# Side-chain changes in a minibinder against an NHL repeat protein

The target is the NHL repeat-containing protein from Rotaria sordida.

Target sequence: MILNTKNNDLYVLDSGNNRILKYSIHNSSEATVIVDNLNSPTAFVMDNNINENLYIVVYNAVSNIYQIVLSSRNSPTAKNRVIKNGTNTKSFGIQLDFELNIYISEWENHRVVKWLAPKYEKYMIVAGNGSSGSEQNQLNYPQGIYVDNNGSLFIADTKNNRIQKWLQNSTIGITVATSIQIPVYMNQSHQME

Starting binder sequence: MKTLKERALENLKLMKKLQKAYKKSQKKAKKLKKAGKEKELEKVMTEDNYIAARLMIAVYFQN

In silico complex, binder last:
């Protein structure tokens, strides 16, 4: 869920219907469908400070990769475009920094990667060593992520029932919470392991 | 049972409150670091981390 802070419009992933809805706080009780026909979308983020473009992570079950879809809000002809084919995993977490680098939690790869703007041809591993576990350098099916203004990465380390903080360029994280209810992404079909 | 809009609006109020609290906490931490007040900084950073964790949870709102 994303708030546009300039106009207080609220953007919500309606994952069961493969779409993103907008609620205008000022004028309507009804949602507007702003993105549709997505392929199993799991998370999204918006660039509030530049173009208000939507970056949406989806899963291609044929190729077993996540994909990053760019939805341009003001483009009538190129509304939805796959800008990156990811790695062989599902993802339930996406974030941007102010340089428009794209952070992705790679659920089955037990890591968070940073795809480098503007071409997204290369990525860096920014958290997790790729091995599932509970050590300081490990993650276990990570889902939600958040990047603060200082470049610190917060990760829902879901199967370890903890939230980790990874400083920029760190090879380990610290546990910052264990008592917070961690949301688990679930669809209606089956549990994802 | 609350509608999707009602749940989204409640979460929006929470996000705004958390964003404001996070900004205030970051500003306080910056002042304490400059003043060399290590023990007070540690307490503020613990609170700061908790607020950021809650912001992350609110971003991944589920319908």
């Amino acid at each position: 869920m994303i708030l546009n802070t300039k106009n207080n419009d609220l953007y919500v992933l309606d994952s069961g219907n493969n779409r993103i809805l907008k609620y205008s706080i000022h004028n309507s009780s009804e949602a507007t469908v702003i993105v549709d026909n997505l392929n199993s979308p799991t998370a999204f983020v918006m660039d509030n400070n530049i173009n208000e473009n939507l970056y949406i992570v989806v899963y291609n079950a044929v190729s077993n990769i996540y994909q990053i879809v760019l939805s341009s809000r003001n483009s009538p002809t190129a509304k939805n475009r796959v800008i990156k084919n990811g790695t062989n995993t599902k993802s339930f977490g996406i974030q941007l920094d102010f340089e428009l680098n794209i952070y992705i939690s790679e659920w089955e790869n037990h890591r968070v990667v940073k795809w480098l703007a503007p071409k997204y041809e290369k990525y860096m591993i920014v958290a997790g060593n790729g091995s599932s576990g509970s050590e300081q350098n490990q993650l276990n099916y990570p889902q939600g992520i958040y990047v603060d203004n200082n470049g610190s990465l917060f990760i829902a380390d879901t199967k370890n029932n903890r939230i980790q903080k990874w400083l920029q360029n760190s090879t380990i994280g610290i546990t910052v919470a264990t008592s917070i209810q961690i949301p688990v992404y679930m669809n209606q079909s089956h549990q994802m392991e | 049972m609350k509608t999707l809009k009602e749940r989204a609006l409640e979460n929006l109020k929470l996000m705004k409150k958390l964003q404001k609290a996070y900004k205030k906490s970051q500003k306080k931490a910056k002042k304490l670091k400059k003043a060399g007040k290590e023990k007070e900084l540690e307490k503020v950073m613990t609170e700061d981390n908790y607020i950021a964790a809650r912001l992350m949870i609110a971003v991944y709102f589920q319908n």

All structures and effects on binding described here come from computed models of the complex, not from measurement.

## The C-terminal loop and adjoining helix

The first candidate, Q62->R in the binder's C-terminal loop, is computed to be favorable relative to the start. The glutamine only grazes target Y185, whereas the arginine lies against target L13 and hydrogen-bonds to the backbone of target T42. Binder N63 also gains backbone hydrogen bonds with target L13 and S15, suggesting that the longer side chain helps seat the loop. R62 is carried forward.

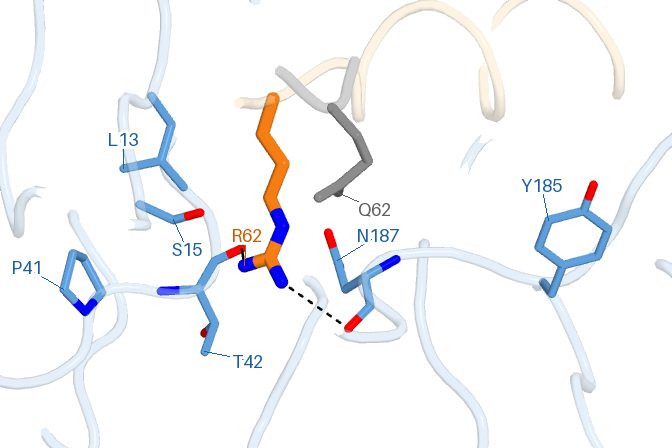
Binder Q62->R near target L13, T42 and Y185, with the old side chain gray, the new one orange and target residues blue. Throughout, dashed lines are the polar contacts of just the one model drawn; some don't hold up in repeat predictions, and the text doesn't count them.

R54->Q, in helix 2, is computed to be unfavorable compared with the best design so far. Neither side chain makes a lasting contact with the target, although binder Y50 loses its packing against target Q181. The contacts do not clearly explain the result, and R54 stays.

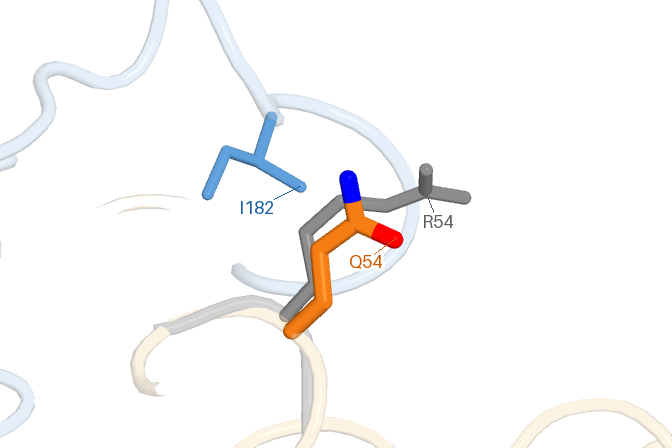
Binder R54->Q, shown with target I182.

For A58->V, also in helix 2, the computed effect is strongly unfavorable. The alanine has no stable target contact, and the valine merely brushes target M1, while binder N63 loses its backbone hydrogen bonds to target L13 and S15. A β-branched residue suits a helix less well and may displace the loop that follows.

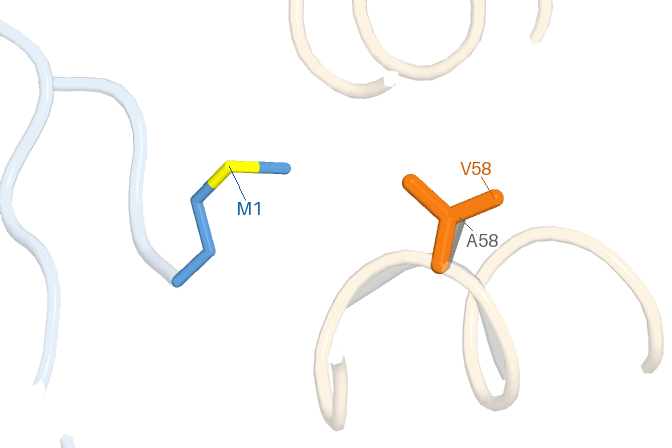
Binder A58->V beside target M1.

## Polar contacts along helix 1

The change K5->D in helix 1 is computed to be highly unfavorable. Like the lysine, the aspartate rests against target Y23, and it adds a hydrogen bond to that residue and contact with target S29. However, binder N63 loses its hydrogen bonds to target L13, D14 and S15. The local gains may come at the expense of the loop's fit.

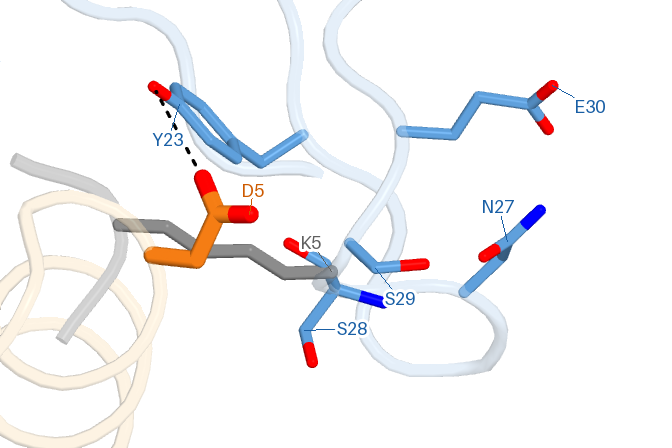
Binder K5->D with target Y23, N27, S28 and S29.

Further along helix 1, Y22->R is computed to be favorable. The tyrosine packs against and hydrogen-bonds to target D148, while the arginine forms a salt bridge with it. Pairing opposite charges plausibly outweighs the lost hydrogen bond between binder Q26 and target N150. R22 joins R62 in the best design so far.

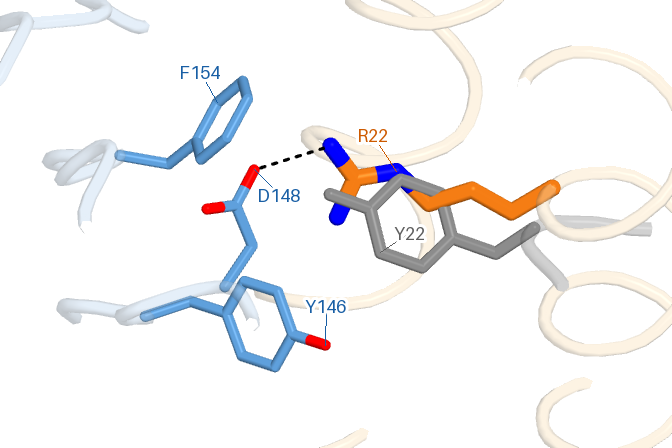
Binder Y22->R near target Y146, D148 and F154.

## Helix 2 and the loop that follows

The candidate carrying N49->D in helix 2 is computed to be unfavorable. Packing against target F154, K165 and V176 persists, and the hydrogen bond to K165 becomes a salt bridge. Contacts shift elsewhere, with binder L9 leaving target I25. The new charge pair may not repay the cost of stripping water from a carboxylate at this packed site.

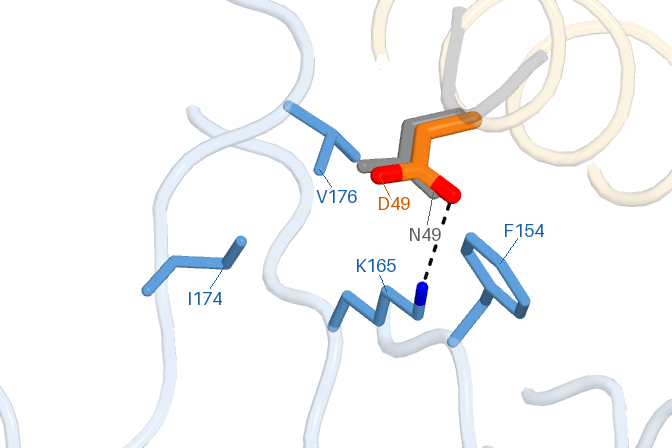
Binder N49->D among target F154, K165 and V176.

In the loop, R62->I is computed to be markedly unfavorable. The arginine contacts target L13, S15 and Y185 and hydrogen-bonds to the backbones of target T42 and Y185. The isoleucine lies against target M1 and L3 instead. Its side chain cannot donate hydrogen bonds, which probably explains why it leaves the original site.

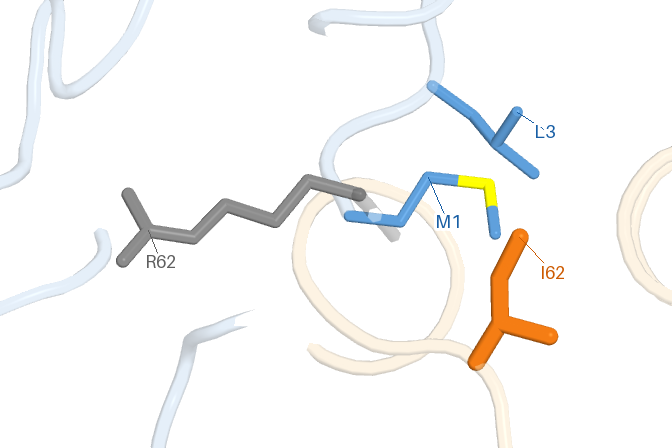
Binder R62->I with target M1 and L3, the old binder superposed on the new pose.

A strongly unfavorable effect is computed for N63->H at the binder's C terminus. The asparagine pairs its backbone with those of target L13 and S15 and hydrogen-bonds to target D14, whereas the histidine holds no steady contact. The small amide seems to fit this polar network in a way that the larger ring cannot.

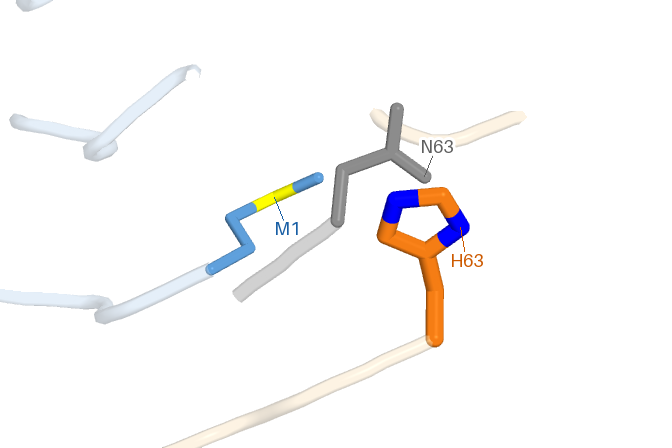
Binder N63->H with target M1, the old binder overlaid on the new pose.

M56->L, in helix 2, is computed to be unfavorable. Both side chains occupy the patch formed by target G144, I145, Y146, F154, I155, A156 and I163, so their direct contacts do not explain the difference. Binder Y60 loses contact with target A43, and binder R62 with target L13. Flexible methionine may fill the site with less disturbance than branched leucine.

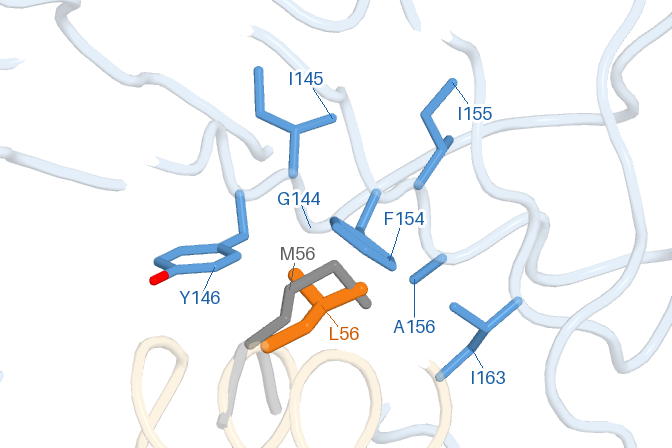
Binder M56->L against target G144 to Y146, F154 to A156 and I163.

The helix 2 change N49->F is computed to be very unfavorable. The asparagine hydrogen-bonds to target K165 and sits against target F154 and V176. With phenylalanine, no reliable arrangement of the complex is predicted, so its contacts cannot be interpreted. Together with the aspartate result, this suggests a preference for a small, neutral, polar side chain.

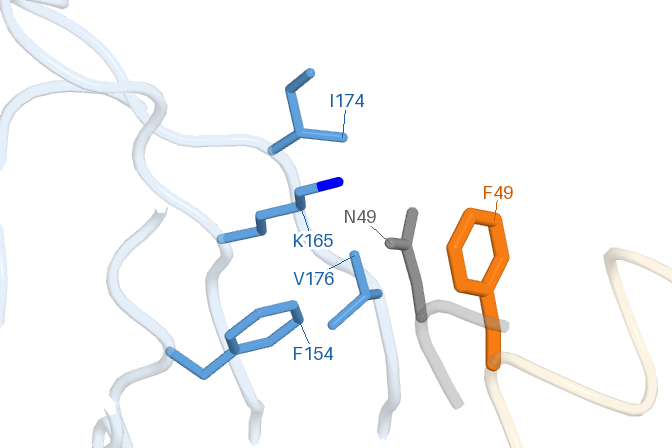
Binder N49->F, drawn with target F154, K165, I174 and V176.

## The leucines of helix 1

Near the start of helix 1, L4->Y is computed to be strongly unfavorable. The leucine touches target Y23, while the tyrosine lies against target V12. Binder I57 also loses contact with target P183, and binder Y60 loses a backbone hydrogen bond to target Y185. The larger ring may shift how both helices sit.

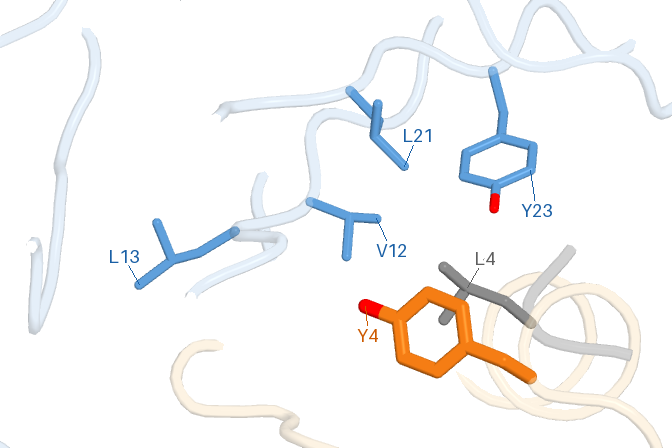
Binder L4->Y near target V12, L13, L21 and Y23.

For L12->I, in the same helix, the computed outcome is highly unfavorable. The leucine spans target L3, L10 and I25, but the isoleucine no longer reaches I25. Binder M56 also loses contact with target G144. Because the two isomers are similarly hydrophobic, the position of the branch is the likely cause.

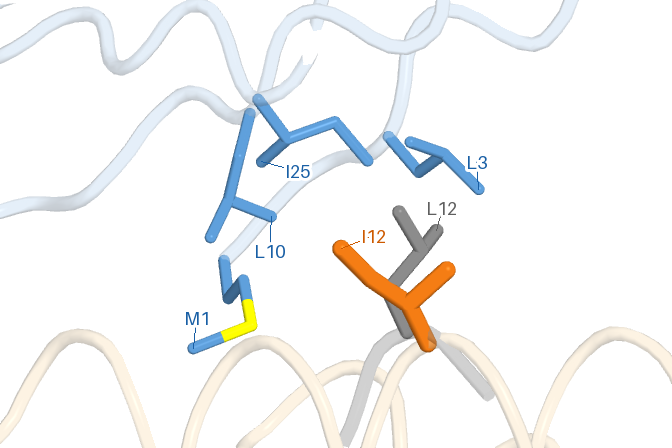
Binder L12->I among target M1, L3, L10 and I25.

## The packing face of helix 2 and its exit loop

L55->A in helix 2 is computed to be sharply unfavorable. The leucine only skims target Y146, and the alanine has no lasting target contact. That small difference hardly accounts for the outcome. Losses elsewhere, including binder L9 against target I25 and binder M56 against target G144, suggest that the leucine may support the binder's own shape.

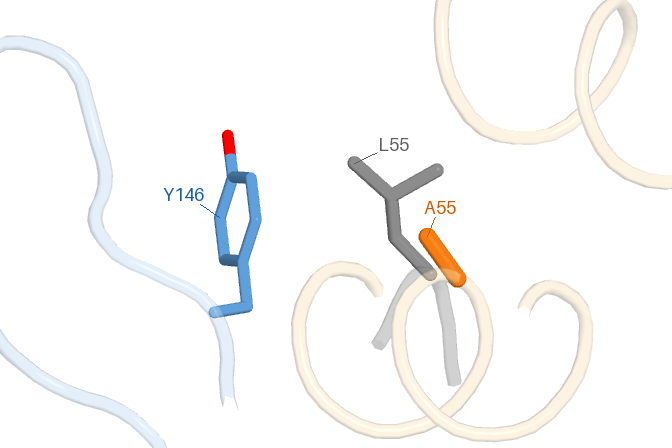
Binder L55->A beside target Y146.

The candidate with A53->F, also in helix 2, is computed to be strongly unfavorable. The phenylalanine keeps the alanine's contact with target I163 and reaches target A177, but binder Y50 loses its own contact with A177, and helix 1 contacts rearrange. The ring appears to compete with a neighbor for space.

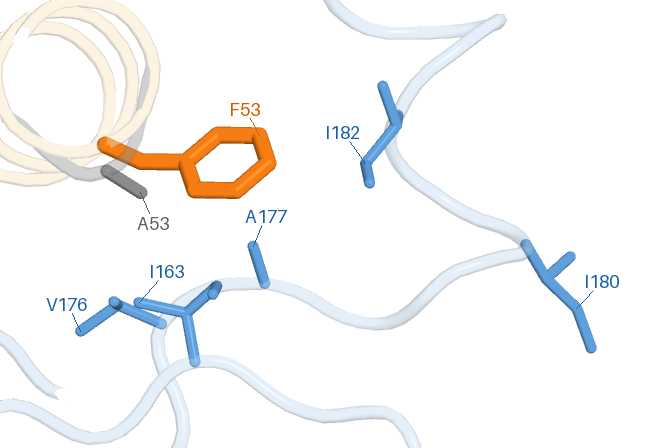
Binder A53->F near target I163, V176, A177 and I180.

A large unfavorable effect is computed for the loop change F61->V. The phenylalanine lies against target M1 and V12. The valine keeps M1 and forms a backbone hydrogen bond with it, but trades V12 for target L3. Binder N11 and L12 lose their contacts with target M1 and L3, respectively, so the ring may help organize the packing around the target's N terminus.

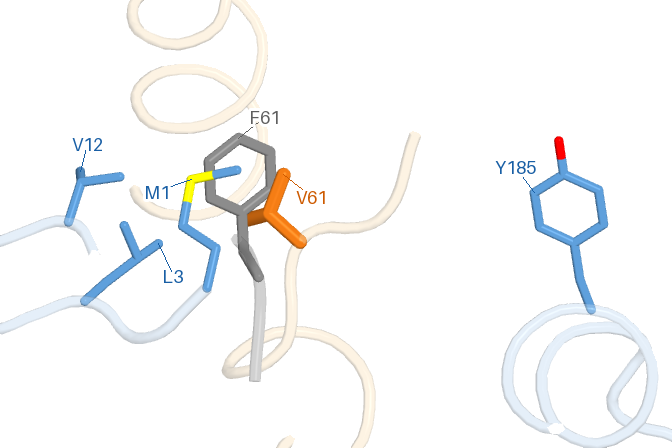
Binder F61->V with target M1, L3, V12 and Y185.

R62->Q, which restores the starting loop residue, is computed to be unfavorable. Here the glutamine still touches target L13 and Y185 and hydrogen-bonds to the backbone of target T42. It lacks the arginine's contact with target S15 and its bond to the Y185 backbone, and binder N63 loses its backbone pairing with S15. The variants at this position suggest that both reach and hydrogen bonding matter. R62 stays.

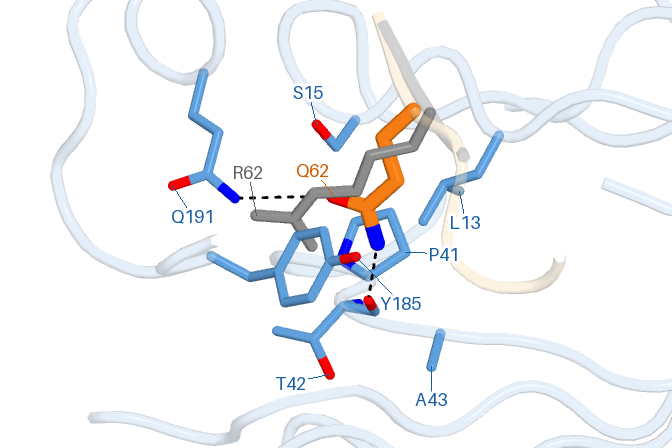
Binder R62->Q among target L13, S15, T42 and Y185.

At the end of helix 2, Y60->N is computed to be favorable. The tyrosine contacts target A43, G93, G144, I145 and Y185, with hydrogen bonds to target I94, I145 and Y185. The asparagine retains only the G144 contact and the bond to the I145 backbone. Meanwhile, binder M15, L55 and I57 gain packing against target M1, Y146 and I163, respectively. The smaller residue may let the helices settle more closely, and N60 is carried forward.

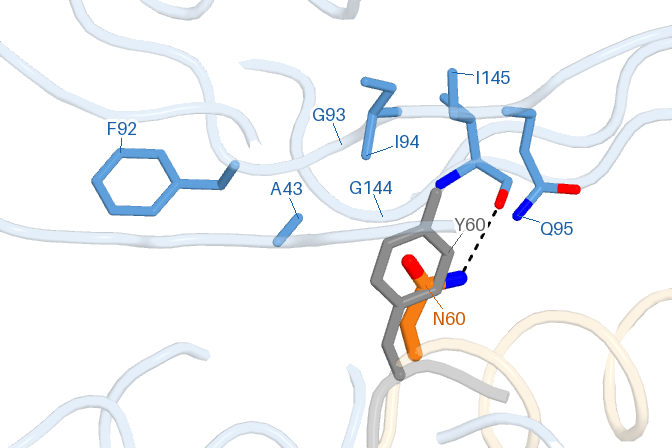
Binder Y60->N near target A43, G93, I94, G144 and I145.

The change A52->F in helix 2 is computed to be very unfavorable against the best design so far. The alanine touches target F154, and the phenylalanine adds target Y146. However, binder R22 loses its salt bridge to target D148, and binder N49 its hydrogen bond to target K165. The ring probably crowds these polar pairs apart, and A52 stays.

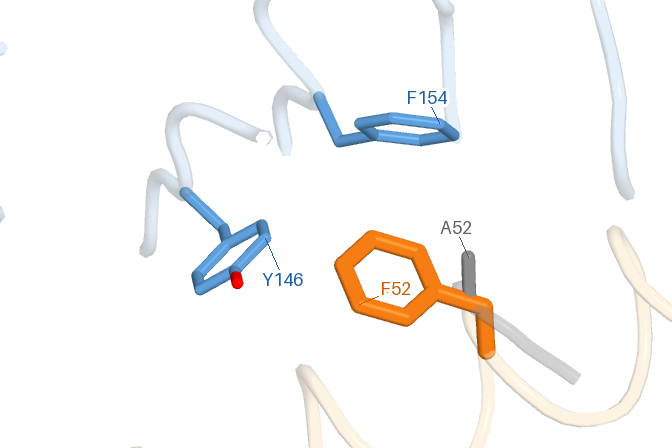
Binder A52->F beside target Y146 and F154.

## The whole interface

The best design overall combines Y22->R, Y60->N and Q62->R. It is computed to be far more favorable than the start, and its interface is predicted with confidence.

Final binder sequence: MKTLKERALENLKLMKKLQKARKKSQKKAKKLKKAGKEKELEKVMTEDNYIAARLMIAVNFRN

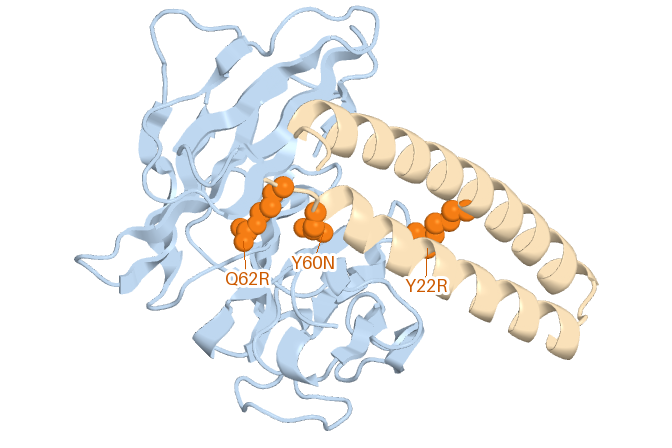
The final complex, with the target pale blue, the binder pale orange and the side chains changed by Y22->R, Y60->N and Q62->R as orange spheres.

The predictions favor a closely fitted helix 2, with binder M56 on the largely hydrophobic patch around target Y146, F154 and I163, and small alanines at binder positions 52, 53 and 58. Neutral amides suit both ends of this face, with binder N49 bonding to target K165 and binder N60 to the backbone of target I145.

On helix 1, they favor leucine at position 12 against target L3, L10 and I25, lysine at 5 beside target Y23, and arginine at 22 opposite target D148. In the loop, they prefer phenylalanine at 61 against target M1 and V12, arginine at 62 reaching the target T42 backbone, and asparagine at 63 along target L13 to S15.

The models argue against aromatic bulk at binder positions 4, 49, 52 and 53, β-branched residues at 12, 58, 61 and 62, and aspartate at 5 and 49. They also favor keeping binder R54 and L55, despite little or no direct contact. A new local contact is often predicted to be a poor trade when contacts elsewhere give way.